User: The target is a hydrogenase maturation protease from Gammaproteobacteria: MSHLHQALGVFGIGSAGGIDALGWAAVDYLHTALCDHPAAGCIRWYISRAPADMLPRWDGLDRVILLDAMPVTGPDAGPRWVTPQALEAAGGLSSHGLGIREAVELAAALGMRPRLLILGLGVDPEAGQTPADWLAQQGPALTHAVTARLQDMQSDEAL

The starting binder is a 91-residue minibinder: QEEEDYFRSVQRIFDMVEERLPKLTTPQKKIALRFFLKLLRQFEAGFNFYSHSDSSSSSSEDSINRSELTERIKKMLKSLVKLLFEDEEEQ

Modelled complex:
């Protein structure tokens, strides 16, 4: 049973319209950028509007990476690994109504305990960027952050 | 197609909770209650993003799916409240 927990799910959280679709665009960008990566066959790619509609897809996953836009000031734009608390405090899209914390607690009550990592997509709301604008500037950093974490995950499994 | 996958995915949360409902502890039932109350509020506020963006073929089907989901949320809430009340009486 333990050997079946190799699967990684990458979830882009977003909604239609402008920069709110950043999490969806980031999944599409990463899926393309990593298509030749050695770990690509172990990655399932999803888009989601809220934590509620992603939870059934957690069944069978060992690890989950959430991509969610989070407001920052201009110099702080870019991807960063955050806690659920930090994302909620910053006002990420998942903070509307149902929070990640409640979703994680329900998942645990249902027996789903993947390792959860959150990559906050720092976007300056004053910059007026589209998702394409953000990815043109930040896409390489996004890809690097995810590939570096993939190497750490593979090292842990080998040990 | 994506809209149907969304509703199917959300419906599976109910299946998962219903299957485990007799085994949930009192704190876990309270977690589930909070989750479904927040989900109901989201639906009543109109945050069903998939139904709004699908303008072509699914307006009546989306309305039926939203109605079904809302009724299922209310049924789940009634079950959780009943069970939590029973837990309190056993103390």
């Amino acid at each position: 049973m333990s050997h079946l927990h190799q699967a990684l799910g990458v979830f882009g959280i977003g909604s239609a319209g402008g920069i709110d679709a950043l999490g969806w665009a980031a999944v599409d960008y990463l899926h393309t950028a990593l298509c030749d990566h050695p770990a690509a066959g172990c990655i399932r790619w999803y888009i989601s509007r809220a934590p509620a509609d992603m939870l059934p897809r957690w069944d069978g996953l060992d690890r989950v990476i959430l991509l969610d836009a989070m407001p920052v000031t201009g110099p702080d734009a870019g991807p960063r690994w955050v806690t659920p608390q930090a994302l909620e405090a910053a006002g990420g899209l998942s903070s509307h109504g149902l929070g990640i914390r409640e979703a994680v607690e329900l998942a645990a009550a249902l027996g789903m305990r993947p390792r959860l990592l959150i990559l906050g997509l720092g976007v300056d709301p004053e910059a007026g960027q589209t998702p394409a604008d953000w990815l043109a500037q930040q896409g390489p950093a996004l890809t690097h952050a995810v590939t570096a974490r993939l190497q750490d995950m593979q090292s842990d499994e080998a040990l | 197609q994506e809209e149907e996958d969304y509703f199917r995915s959300v419906q599976r949360i109910f299946d998962m909770v219903e299957e485990r409902l007799p085994k949930l502890t009192t704190p876990q039932k309270k977690i589930a209650l909070r989750f479904f109350l927040k989900l109901l509020r989201q639906f009543e506020a109109g945050f069903n993003f998939y139904s709004h963006s699908d303008s072509s073929s699914s307006s009546s089907e989306d309305s039926i799916n939203r109605s079904e989901l809302t009724e299922r949320i209310k049924k789940m809430l009634k079950s959780l409240v009943k069970l939590l009340f029973e837990d309190e009486e056993e103390q």

How does it sit?

Advisor: All structures and outcomes here are computed predictions, untested by experiment. The binder's first helix lays Ile13, Met16 and Val17 across the target's Ala52, Leu55, Pro56 and Leu110. Its second helix sets Ile31 and Phe35 against target Leu106, while binder Lys38 forms a salt bridge with target Glu102.

User: Binder Ser9 hydrogen-bonds to the target's Asp53 backbone, and Phe35 touches target Ala52, Leu55, Leu98 and Leu106. What do Ser9Gln and Phe35Ile do?

Advisor: Predicted binding is much weaker, and no reliable pose emerges. Isoleucine may fill that hydrophobic patch poorly, though Gln9 could contribute.

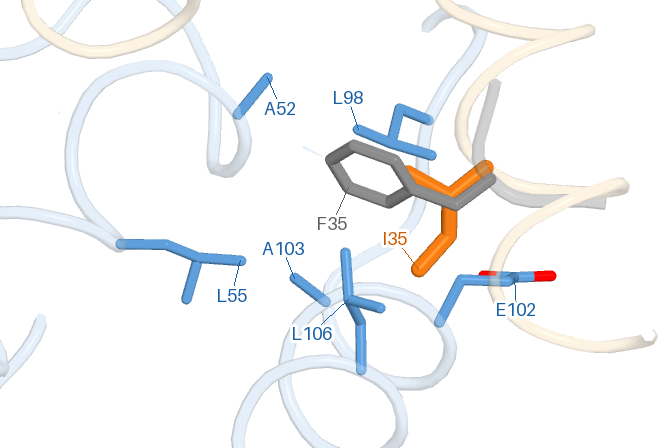
Phe35Ile on the earlier pose near target Ala52, Leu55 and Leu106, with the old side chain gray, the new orange and target residues blue. Each close-up shows one of several predicted models, with close polar atoms joined by dashes; the text follows the consensus of the predictions, so the two can differ.

User: And Ile13Thr with Phe49Leu? Ile13 contacts target Ala52, Leu55 and Pro56; Phe49's backbone hydrogen-bonds to target Arg49.

Advisor: Predicted binding is stronger, making this mutant the current lead. Thr13 keeps target Pro56 and hydrogen-bonds to the Ala52 backbone, while Leu49 loses contact. Binder Val17 and Leu39 gain target Leu106 and Ala52, respectively. Threonine's small size and hydroxyl may let the helices settle closer.

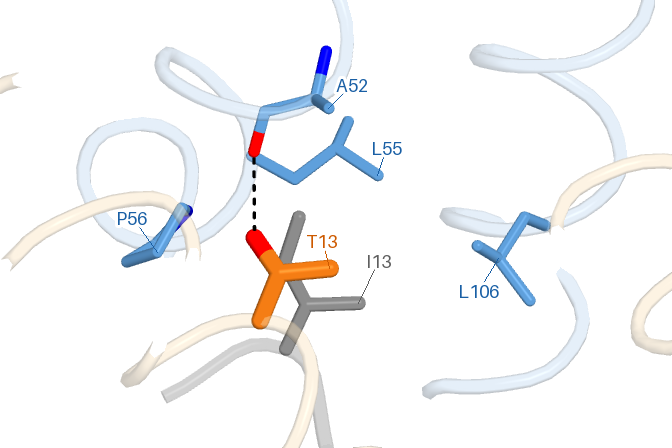
Ile13Thr beside target Ala52, Leu55 and Pro56.

User: Gln28 rests on target Ala109, and Gln42 grazes target Ala50 and His96. What about Gln28Tyr with Gln42Leu?

Advisor: They sharply reduce predicted binding. Tyr28 adds a hydrogen bond to target Arg113 and Leu42 meets target Gly97, but binder Glu3 loses its salt bridge to target Arg49, and Lys38 its packing on target Glu102. The new side chains may disturb the fit.

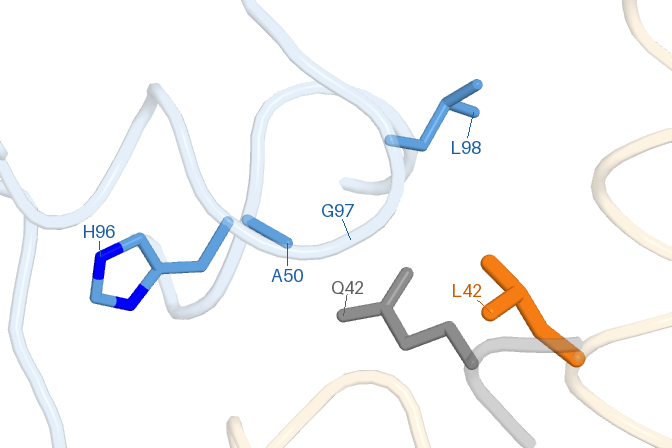
Gln42Leu near target Ala50, His96 and Gly97.

User: Take Glu3Lys, Arg12Lys, Arg20Tyr and Ile31Val. The originals touch, respectively, the target's Arg49, Pro56, Leu110, and Glu105 with Leu106.

Advisor: Predicted binding is far weaker. Most contacts survive, including position 20's hydrogen bond to the target's Leu110 backbone. Lys3 replaces a salt bridge with a like charge near target Arg49, a possible cost, but no substitution is isolated.

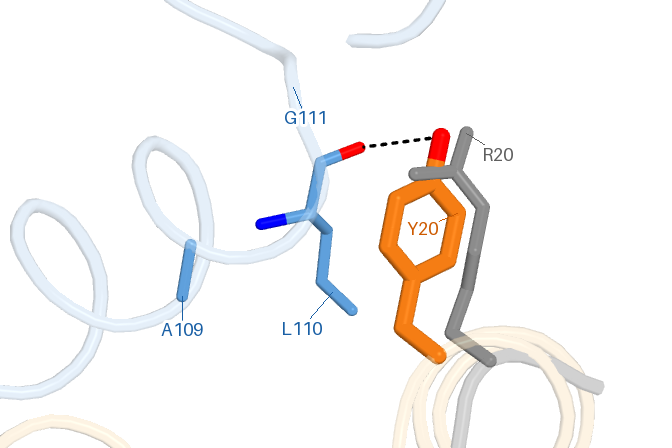
Arg20Tyr beside target Ala109, Leu110 and Gly111.

User: Asp5 only brushes target Arg57, and loop residue Leu24 target Ala109. How do Asp5Gln and Leu24Phe fare?

Advisor: Predicted binding is improved, and both join the current lead. Phe24 covers target Leu106, Ala109 and Leu110, while Gln5 stays peripheral. The added hydrophobic packing probably outweighs another loss of Glu3's salt bridge.

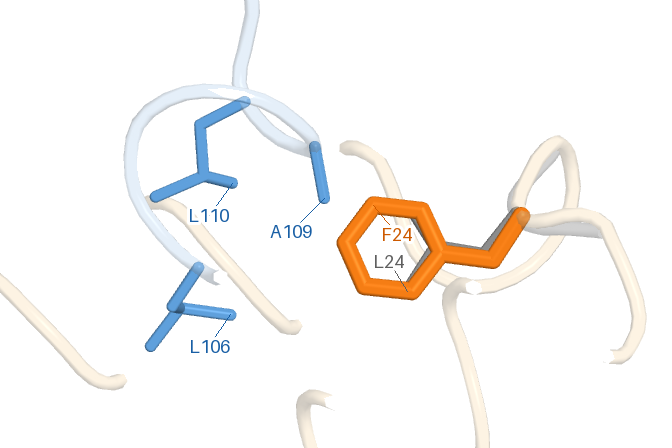
Leu24Phe with target Leu106, Ala109 and Leu110.

User: What of Ile31Pro, Ala32Leu, Arg34Met and Tyr50His? Ile31 touches target Glu105 and Leu106, Ala32 skims Leu106, Arg34 pairs with Glu105, and Tyr50 has no stable contact.

Advisor: Predicted binding is greatly reduced, with no dependable pose. Proline likely disrupts the second helix, though crowding by Leu32 or the missing salt bridge could also matter.

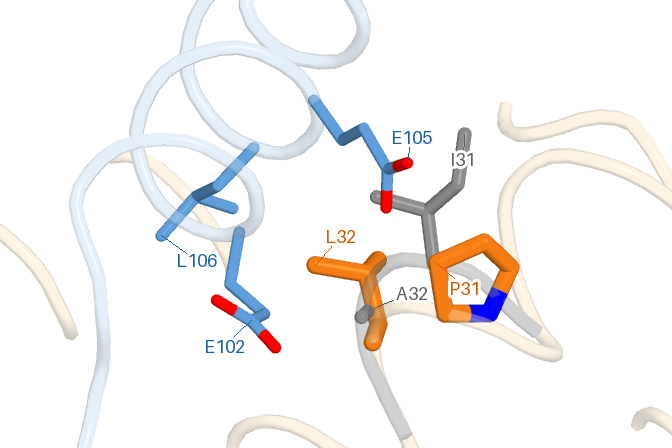
Ile31Pro and Ala32Leu near target Glu102, Glu105 and Leu106.

User: Val17 lies on target Leu106 and Leu110, and Phe35 on target Ala52, Leu55, Glu102, Ala103 and Leu106. What happens with Val17Asn and Phe35Tyr?

Advisor: This mutant's predicted binding is much weaker, and its placement uncertain. Both substitutions bring polar groups into a largely hydrophobic area, where shedding water probably goes unrewarded.

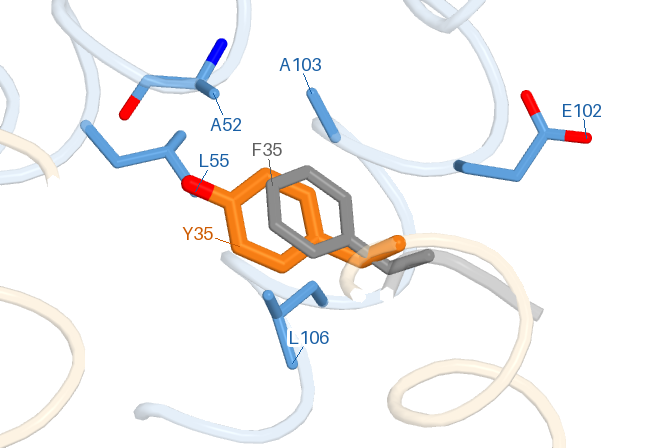
Phe35Tyr on the earlier pose, with target Ala52, Leu55 and Leu106.

User: How about Val10Lys and Lys38Thr? Val10 sits on target Ala52 and Asp53, and Lys38 pairs with target Glu102.

Advisor: Predicted binding is reduced by a wide margin. Lys10 gains a salt bridge with target Asp53 but leaves Ala52, and Thr38 trades target Glu102 for Leu98. A long, charged residue may suit valine's snug site poorly.

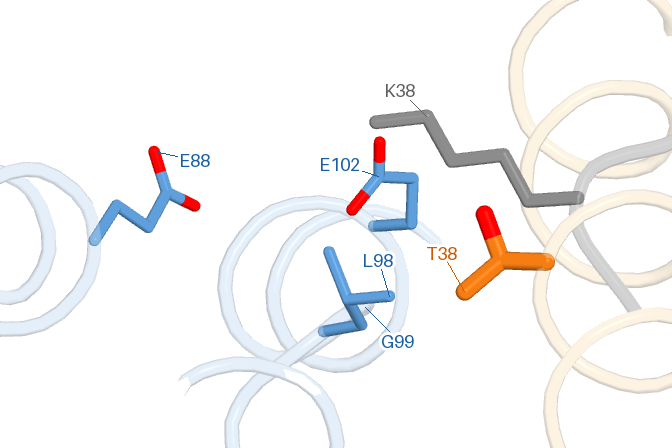
Lys38Thr near target Leu98 and Glu102.

User: Consider Glu3Val, Lys23Gln, Ile31Val and Tyr50Ser. Glu3 now grazes target Arg49, Ile31 touches target Glu105 and Leu106, and the others make no lasting contact.

Advisor: Predicted binding is essentially unchanged, so the current lead stays. Val31 keeps both contacts and the rest remain marginal, suggesting that isoleucine's extra carbon is dispensable.

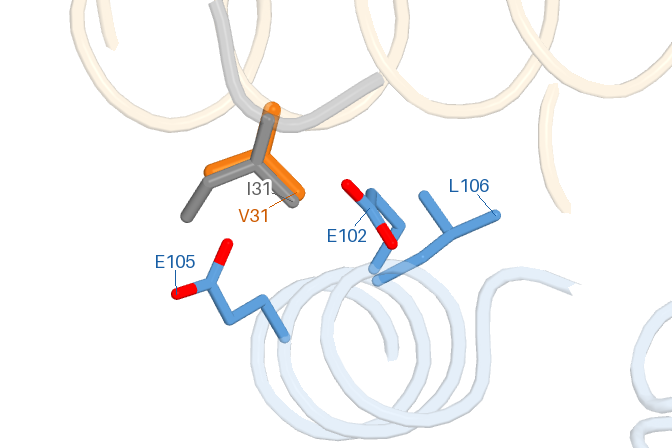
Ile31Val beside target Glu105 and Leu106.

User: And Tyr6Asn with Lys38Gly? Tyr6 leans on target Arg49 and Asp53, and Lys38 has its bridge to target Glu102.

Advisor: Predicted binding is about the same, and neither is kept. Gly38 loses contact, but Asn6 hydrogen-bonds to target Arg57, binder Ser9 to target Asp53, and binder Phe47 and Asn48 reach target Arg49. These gains may compensate. Lys38 appears nonessential, which points toward Val10Lys in the earlier loss.

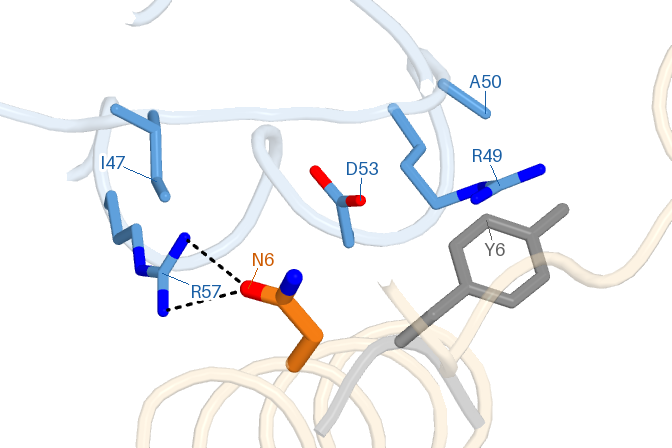
Tyr6Asn among target Arg49, Asp53 and Arg57.

User: Arg34 forms a salt bridge with target Glu105, and Phe35 fills the patch between target Ala52 and Leu106. What follows from Arg34Asn and Phe35Arg?

Advisor: Much weaker predicted binding. The pose shifts: Arg35 takes over the Glu105 bridge and abandons Ala52 and Leu55, while binder Gln28, Ile31 and Asn34 lose their contacts. A charge seems unable to replace the ring in that patch.

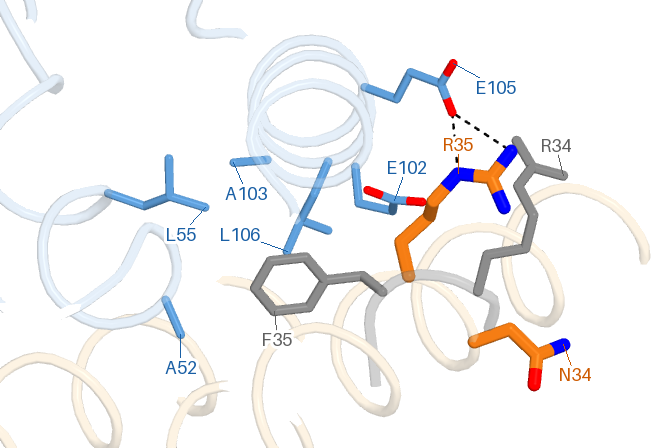
Phe35Arg and Arg34Asn with target Ala52, Leu55, Glu105 and Leu106.

User: What about Glu2Thr, Ser9Gly, Gln28Asp and Ile31Val? The originals touch, respectively, the target's Trp24, Asp53, Ala109, and Glu105 with Leu106.

Advisor: Together they give stronger predicted binding and become the current lead. Asp28 and Val31 keep their contacts, while Thr2 and Gly9 hardly touch the target. Binder Gln1 now meets target Trp24 and Ile47, hydrogen-bonding to the latter's backbone. That new anchor may explain the gain.

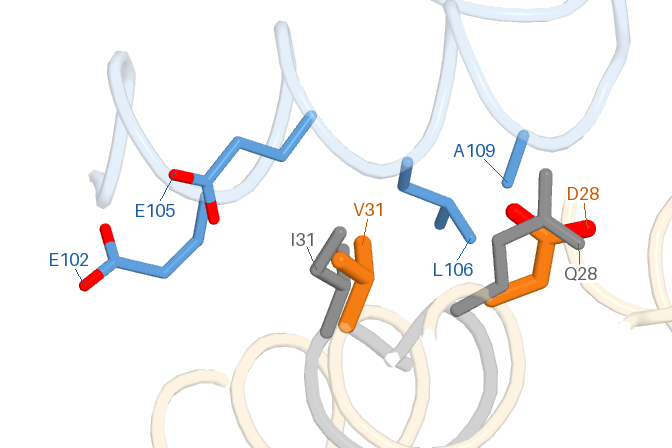
Ile31Val and Gln28Asp near target Glu105, Leu106 and Ala109.

User: Try Glu3Asp, Phe24Trp, Val31Leu and Gln42Gly. Glu3 again pairs with target Arg49, Phe24 covers target Ala109 and Leu110, Val31 meets target Glu105 and Leu106, and Gln42 target Gly97.

Advisor: Predicted binding is weaker. Asp3 keeps the bridge, and Trp24 adds target Leu106 and a hydrogen bond to Ala109's backbone. However, Leu31 loses Leu106 and Gly42 loses Gly97, which perhaps costs more.

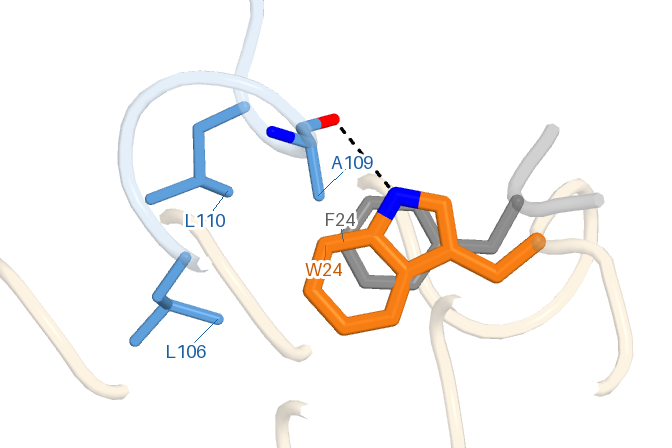
Phe24Trp beside target Leu106, Ala109 and Leu110.

User: Phe14 has no regular target contact, and Arg34 pairs with target Glu105. What do Phe14Ala and Arg34Asn do?

Advisor: Predicted binding is heavily reduced, leaving no trustworthy pose. Phe14 may support the binder's own fold, or the salt bridge may be needed; this pair cannot separate the two.

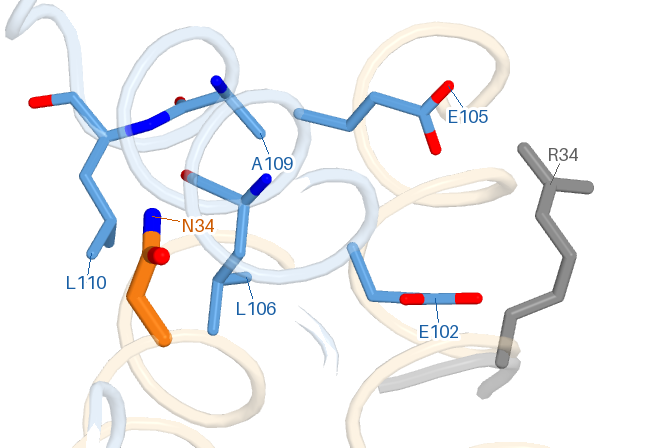
Arg34Asn on the earlier pose, near target Glu102, Glu105 and Leu106.

User: And Arg20Lys with Ser58Leu? Arg20 touches target Leu110 and hydrogen-bonds to its backbone, while Ser58 sits in a loop without steady contact.

Advisor: Predicted binding is effectively unchanged, so the current lead stands. Lys20 keeps the packing without the hydrogen bond, and Leu58 stays unengaged. Either that bond matters little, or binder Tyr50's new contacts with target Ile13, Ala50 and Leu93 offset it.

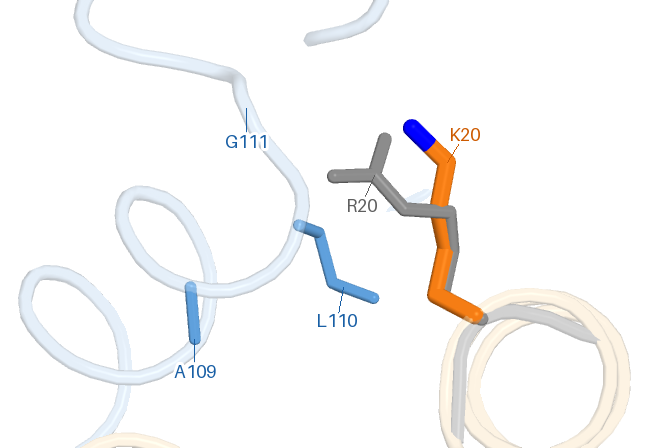
Arg20Lys beside target Ala109, Leu110 and Gly111.

User: How do Phe35Lys and Ser53Val fare? Phe35 spans target Ala52, Leu55, Glu102, Ala103 and Leu106, while loop residue Ser53 holds no contact.

Advisor: Predicted binding is far weaker. Neither new residue engages the target, the pose moves, and binder Asp28 and Val31 lose contact. Lysine probably prefers water to the hydrophobic patch.

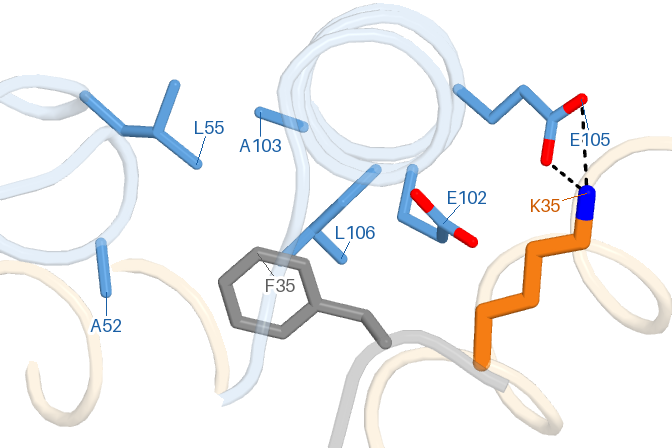
Phe35Lys near target Ala52, Leu55 and Leu106.

User: Which design is best overall, and what does this target want?

Advisor: The best carries Glu2Thr, Asp5Gln, Ser9Gly, Ile13Thr, Leu24Phe, Gln28Asp, Ile31Val and Phe49Leu. Its predicted binding is much stronger than the starting design's, with a confidently modelled interface.

Its sequence is: QTEEQYFRGVQRTFDMVEERLPKFTTPDKKVALRFFLKLLRQFEAGFNLYSHSDSSSSSSEDSINRSELTERIKKMLKSLVKLLFEDEEEQ

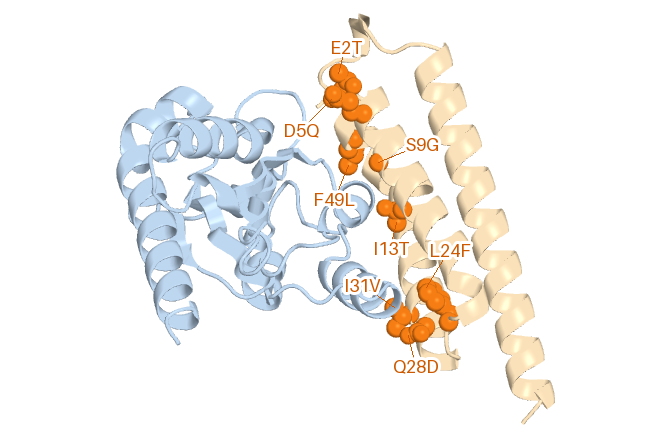
The whole complex, with the target pale blue, the binder pale orange and side chains that differ from the start as orange spheres.

The predictions favor hydrophobic cover over the target's Ala52, Leu55, Pro56, Leu106 and Leu110. On the binder, that means phenylalanine at 35 and 24, valine at 10 and 17, methionine at 16, and valine or isoleucine at 31. Every mutant replacing Phe35 fares much worse, although each carries another substitution.

Around that core, they favor Thr13 bonding to the target's Ala52 backbone, Gln1 reaching target Ile47, and Arg34 pairing with target Glu105. Binder positions 6, 20 and 38 look more forgiving. They argue against polar or charged groups at 10, 17 and 35, proline in the second helix, and trimming Phe14, with the caution that all these substitutions are judged in combination.